Mutational analysis of a minibinder against the endolytic peptidoglycan transglycosylase RlpA

RlpA target sequence: MKRLLGACALLSLLAGCASTDVVDPHGYDQTGVASYYGARHQGKRTASGERFDKNSLTAAHRQLPFGTRVKVTNLKNDKSCVVRINDRGPHTRGRLIDLSHEAAEQLGMLKSGTARVRVQALD

Starting minibinder, 85 residues: VSEEILERLLEALRDAKEEGFTPAEQYVAAMNVFRNLAPEEEDDPEAIRELLEVLRRWFGSKEEYEEMLERLKEEDPDLYERVLQ

In silico complex, binder last:
């Protein structure tokens, strides 16, 4: 089982065009834990190639296509905002999305550091 | 690390605990707040020592502290090695 998958994984890495874990955004609706980028990320390249700008409404997600617009709702206070996926991650268990500072501010979660959120893809 | 920042860390820990987050998730909340408020202090050994003391006092039971350490090891292996020292 894992040995067979291990061989496929190595081949996929070498090919560079292996099937990704990108998901169909239509109807995407998940809950989970959100956090936000640290201040030292400003100006660094994201996985999409775009530079991170803490003042833009953007986010990281493991599987949603870059450019996907999602509504993120803080389940504690019902605040929401729309962000565009431009980065990959977070890769830590249980964390669903990492938000820009502007998005986290609009959701009222800067002081808490994390929040339980609902992420719904738009169109 | 300023007293204001330390108070904000304790507030984040308290809020996460009151919302039912696990010790691991409380750690994540506090670290996010720290990294946003004091990014220049992430490389300062004295600031890191103060941060670790706050975490040690907050996670007073052995079980809670060990759960936090497992998440810390997963999220920041370099910081975990400093805790072992």
């Amino acid at each position: 089982m894992k040995r067979l998958l291990g061989a496929c994984a190595l081949l996929s890495l070498l090919a560079g065009c292996a099937s990704t874990d990108v998901v169909d955004p239509h109807g995407y609706d998940q809950t989970g834990v959100a956090s936000y980028y640290g201040a030292r990320h400003q100006g660094k390249r994201t996985a999409s190639g775009e530079r991170f700008d803490k003042n833009s409404l953007t986010a990281a997600h493991r599987q949603l296509p870059f450019g996907t617009r999602v509504k993120v709702t803080n389940l504690k206070n019902d605040k929401s905002c729309v962000v565009r996926i431009n980065d990959r991650g977070p890769h830590t268990r249980g964390r669903l999305i990492d938000l820009s500072h502007e998005a986290a501010e609009q959701l009222g979660m800067l002081k808490s550091g994390t929040a339980r959120v609902r992420v719904q893809a738009l169109d | 690390v300023s007293e204001e920042i330390l108070e904000r860390l304790l507030e984040a820990l308290r809020d996460a605990k009151e919302e039912g987050f696990t010790p691991a998730e409380q750690y994540v909340a506090a670290m996010n707040v720290f990294r946003n408020l004091a990014p220049e202090e992430e490389d300062d050994p004295e600031a890191i020592r103060e941060l670790l003391e706050v975490l040690r006092r907050w996670f007073g039971s052995k079980e809670e502290y060990e759960e936090m350490l497992e998440r810390l090891k997963e999220e920041d292996p370099d910081l975990y090695e400093r805790v072992l020292q």

The site on RlpA included strand residues Tyr36 and Arg116, helical residues Ala39 and Arg40, and loops carrying Lys76, Thr92 to Arg95, Gly113 and Thr114. The binder met this positively charged surface mainly through helix 2, its flanking loops and helix 4. All complexes were modeled, and every binding outcome is a prediction, not a measurement. Each round was compared with the baseline, the best design up to that point.

In round 1, D43E+E75R ranked far worse than the starting design. Binder Asp43 had formed a salt bridge with target Arg40, while binder Glu75 had paired with target Arg95 and hydrogen-bonded to Thr92. The variant could not be placed reliably, but an arginine at position 75 would probably repel Arg95.

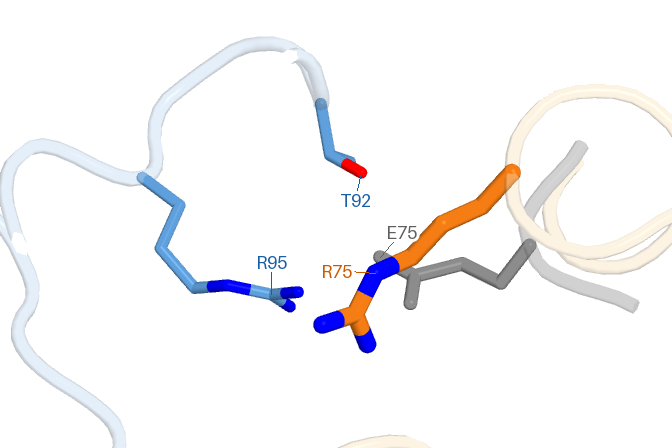
E75R overlaid on the earlier pose near target Thr92 and Arg95, with the old side chain gray, the new one orange and target residues blue. Dashes in these pictures mark polar contacts in a single prediction; some don't hold up in repeat predictions, and the text doesn't count them.

In round 2, R35L+E75R was predicted to bind far worse. Binder Arg35 had only grazed target Gly38 and Ala39. No dependable binding mode emerged, and the charge reversal shared with round 1 was the likeliest cause, although it was never tested alone.

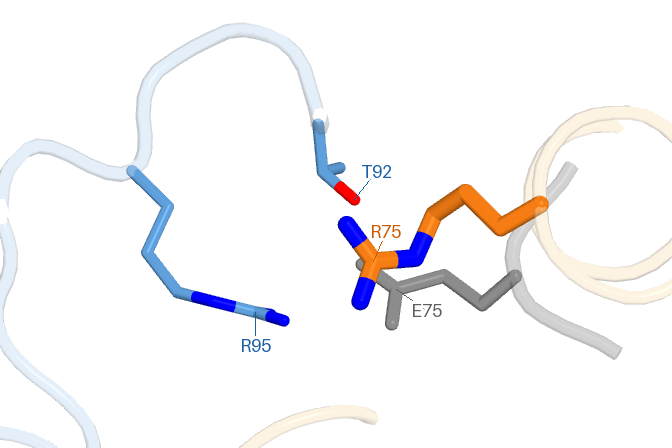
E75R overlaid on the earlier pose beside target Thr92 and Arg95.

With N36E+E74M in round 3, predicted affinity decreased. Binder Asn36 had rested against target Tyr36, and binder Glu74 had formed a salt bridge with target Arg93. The new contacts were uncertain, but either adding a charge beside the aromatic ring or removing the ion pair could have contributed.

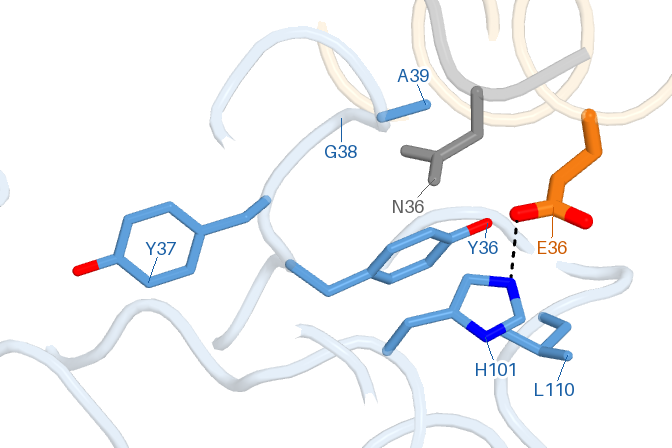
N36E among target Tyr36 to Ala39, His101 and Leu110.

Round 4 introduced N32E+E42L+E75F, and predicted binding was greatly reduced. Binder Asn32 had hydrogen-bonded to the backbone of target Gly113, whereas binder Glu42 had scarcely reached target Arg40. The variant's orientation was unresolved. Glutamate may have fitted poorly against the target backbone, and phenylalanine could not reproduce the polar bonds of binder Glu75.

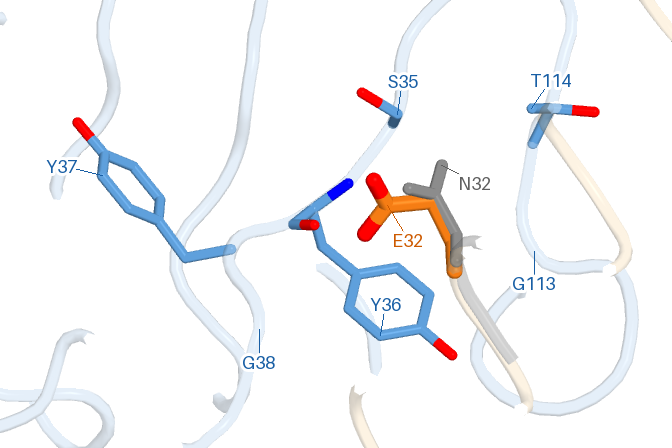
N32E overlaid on the earlier pose near target Ser35 to Gly38, Gly113 and Thr114.

In round 5, R71Q+E74N+E75M ranked far worse, with no reliable placement. Replacing binder Arg71 removed a like charge near target Arg93, but the other mutations removed the acidic partners of target Arg93 and Arg95. Their loss plausibly outweighed any relief, and the starting design remained the baseline.

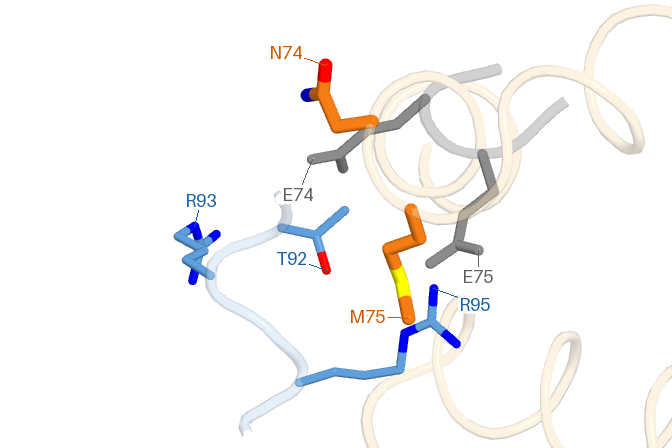
E75M and E74N with target Thr92, Arg93 and Arg95.

In round 6, A30F+E53R was predicted to bind better and became the baseline. Neither position, in binder helices 2 and 3 respectively, held a steady target contact before or after, and binder Asn32 lost its packing against target Gly113 while keeping the hydrogen bond. The contacts did not explain the gain.

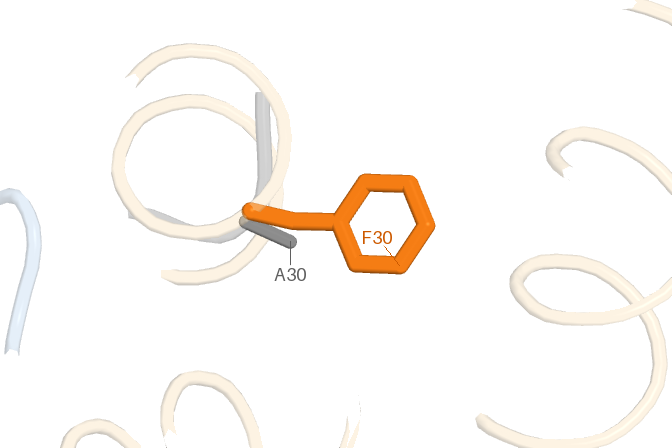
A30F, with no target residue close enough to draw.

Round 7 tested N36F+E74T, and predicted affinity decreased sharply. In the new baseline, binder Asn36 lay against target Tyr36 and Gly38 and hydrogen-bonded to the Tyr37 backbone, while binder Glu74 only brushed target Thr92. The variant gave no trustworthy arrangement, but a bulky ring unable to make that hydrogen bond seemed the greater liability.

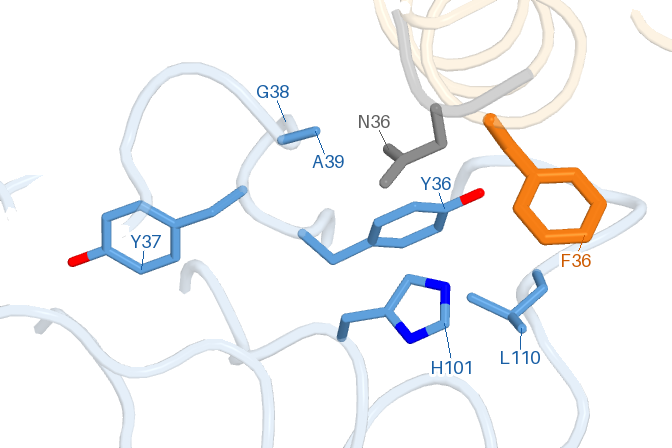
N36F among target Tyr36 to Ala39, His101 and Leu110.

In round 8, V33K+R71E ranked far worse and left the binder's position uncertain. Binder Val33 had lightly touched target Tyr36 and the Leu110 to Gly113 loop, and binder Arg71 had hydrogen-bonded to the backbone of target Arg93. A long, positive side chain may have been unwelcome near target Lys111, though the two mutations were not separated.

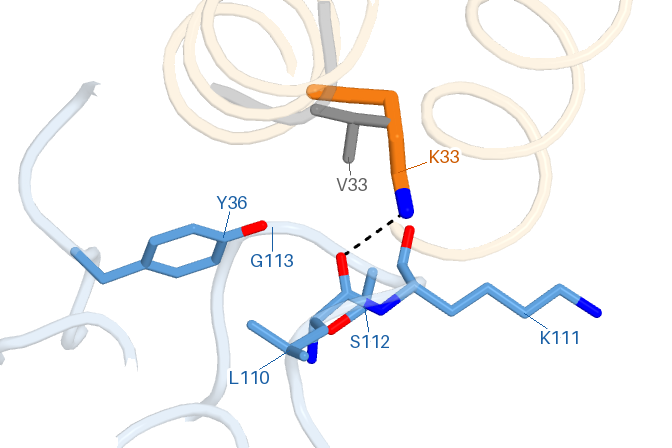
V33K beside target Tyr36 and Leu110 to Gly113.

With D43T+E74V in round 9, predicted binding was greatly reduced. Binder Thr43 only skimmed target Arg40, where aspartate had formed a salt bridge, and binder Val74 made no lasting contact. Elsewhere, binder Gly20 lost its hydrogen bond to target Arg116, and binder Pro39 its packing against target Ala39. Binder Asn36 switched its hydrogen bond from target Tyr37 to His101, and binder Asn32 regained packing against target Gly113. Losing the salt bridge may have let the interface shift.

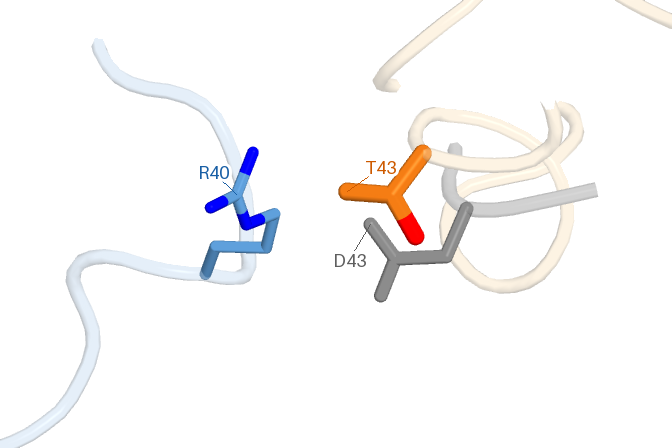
D43T beside target Arg40.

In round 10, F21Y+E42R was predicted to bind far worse. Binder Phe21, in the loop before helix 2, had nestled against target Val33, Ala115 and Arg116, and binder Glu42 had lain along target Arg40. No clear binding mode remained. The added hydroxyl may have suited the largely nonpolar contact poorly, and the new arginine may have repelled Arg40.

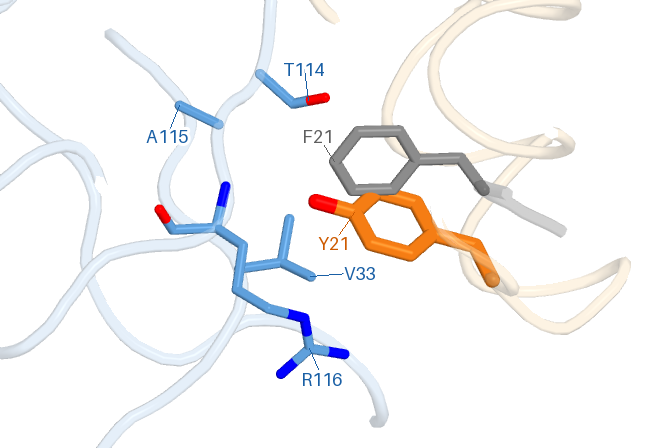
F21Y with target Val33, Thr114, Ala115 and Arg116.

In round 11, F21Y+R71Y ranked far worse and could not be positioned with confidence. It altered the same ring and removed the binder arginine that bonded to the target Arg93 backbone. Tyrosine at position 21 had now accompanied two large losses, suggesting that the hydroxyl was poorly tolerated.

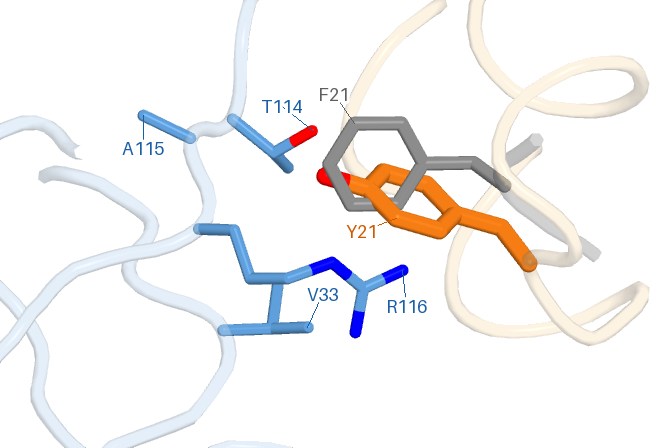
F21Y near target Val33 and Thr114 to Arg116.

Round 12 introduced N32A+R35K; predicted affinity increased, and both mutations were carried forward. Binder Ala32 gave up the hydrogen bond to the target Gly113 backbone and instead packed against Gly113 and Tyr36. Binder Lys35, like the arginine, only grazed target Gly38 and Ala39. The backbone of binder Glu19 gained a hydrogen bond to target Arg116, and binder Asn36 traded its bond with target Tyr37 for one with His101. The smaller side chain at position 32 may have let helix 2 seat more snugly.

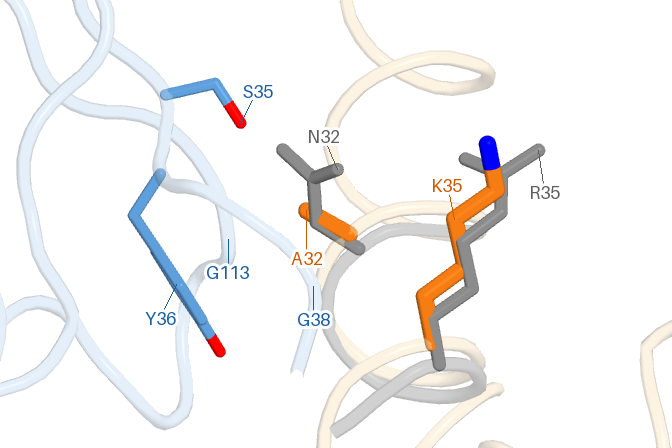
N32A and R35K with target Ser35, Tyr36, Gly38 and Gly113.

With S61T+L84M in round 13, predicted binding was improved, and the pair joined the baseline. Neither the binder loop position 61 nor position 84 in helix 5 engaged the target consistently in either design, so the contacts offered no explanation.

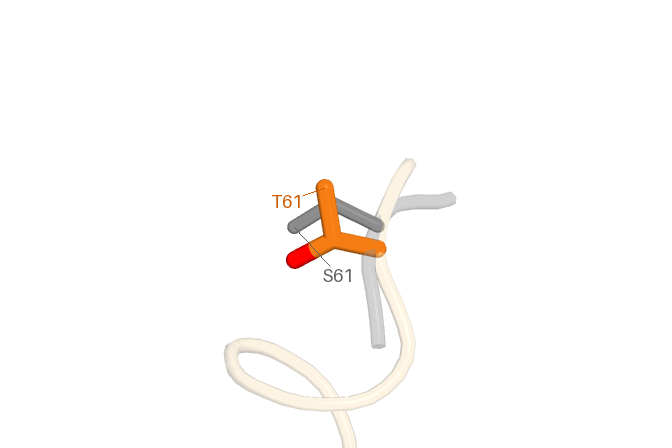
S61T, with no target residue within drawing distance.

In round 14, K62E+R71A+L72F ranked better and was retained. Binder Ala71 lost the arginine's hydrogen bond to the target Arg93 backbone, and none of the new helix 4 residues made steady target contact. That bond was evidently dispensable here. Less positive charge may have suited the basic site, but no new contact accounted for the gain.

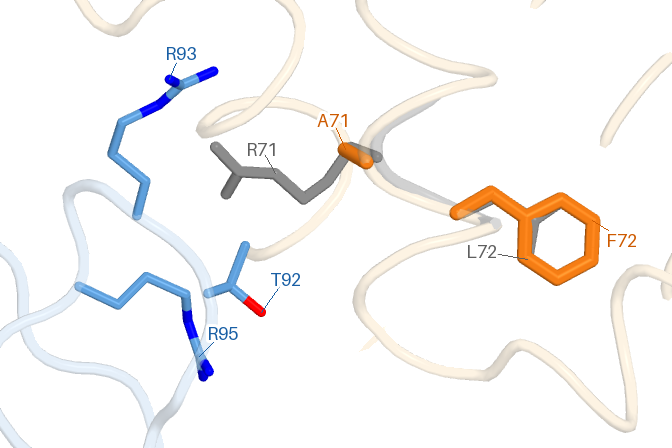
R71A and L72F with target Thr92, Arg93 and Arg95.

In round 15, R8Y+E19Y+E25M was predicted to bind worse. Binder Tyr8 lost a glancing contact with target Lys111. Binder Tyr19 lay against target Lys76 and Arg116 but lacked glutamate's salt bridge to Lys76, while binder Met25 kept contact with target Val33 and also reached Arg95. Binder Phe21 gained target Thr114, but binder Gly20 and Ala32 lost their respective contacts with target Arg116 and Tyr36. The added packing apparently did not repay these losses.

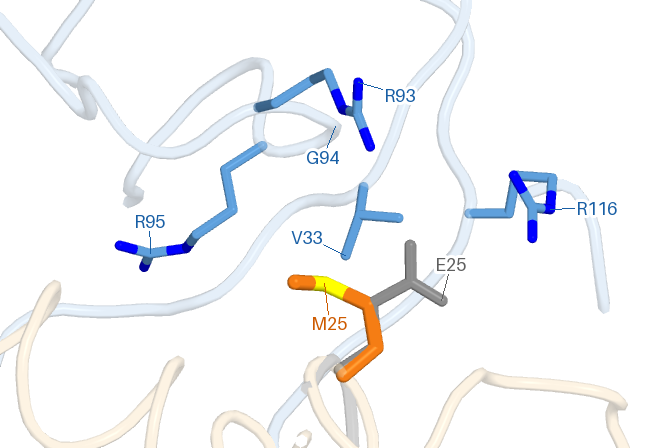
E25M among target Val33, Arg93 to Arg95 and Arg116.

With A29I+E74P in round 16, predicted affinity decreased sharply, and no reliable complex emerged. Binder Ala29 had sat against target Gly113 and Thr114, where isoleucine may not have fitted. Binder Glu74 had hardly touched target Thr92, but proline could have distorted helix 4 next to binder Glu75.

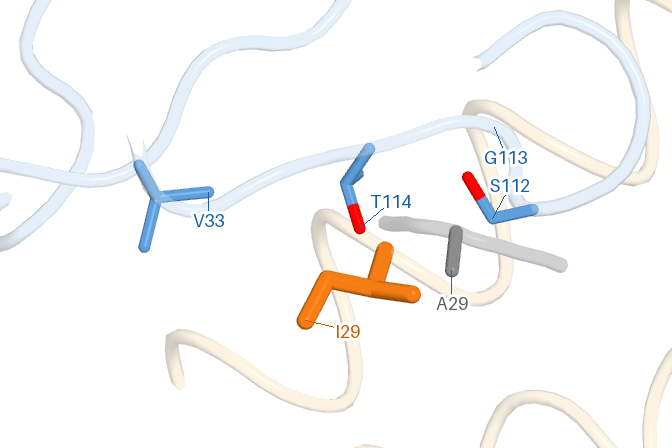
A29I near target Val33 and Ser112 to Thr114.

The best design came from round 14 and carried A30F+N32A+R35K+E53R+S61T+K62E+R71A+L72F+L84M. It ranked far better than the start and had a confidently modeled interface.

Final sequence: VSEEILERLLEALRDAKEEGFTPAEQYVAFMAVFKNLAPEEEDDPEAIRELLRVLRRWFGTEEEYEEMLEAFKEEDPDLYERVMQ

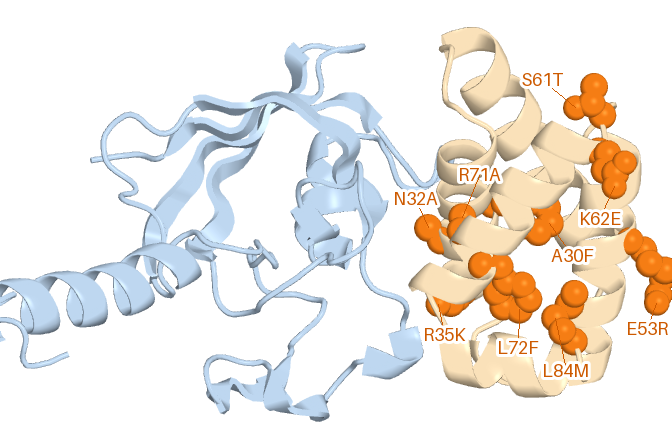
The final complex, with the target pale blue, the binder pale orange and side chains that differ from the start as orange spheres.

Overall, the predictions favored a binder with acidic side chains facing the basic residues of RlpA: binder Glu19, Asp43 and Glu75 paired with target Lys76, Arg40 and Arg95, respectively. They also favored binder Phe21 against target Val33, Ala115 and Arg116, and compact nonpolar residues on helix 2, with Val28, Ala29 and Ala32 covering target Gly113 and Thr114. Binder Asn36 supplied a neutral amide that lay against target Tyr36 and hydrogen-bonded to His101.

Because mutations always came in groups, individual preferences remain inferences. With that limit, the predictions argued against removing or reversing those acidic charges, adding a hydroxyl at binder position 21, and placing bulky or charged side chains at binder positions 29, 32, 33 and 36.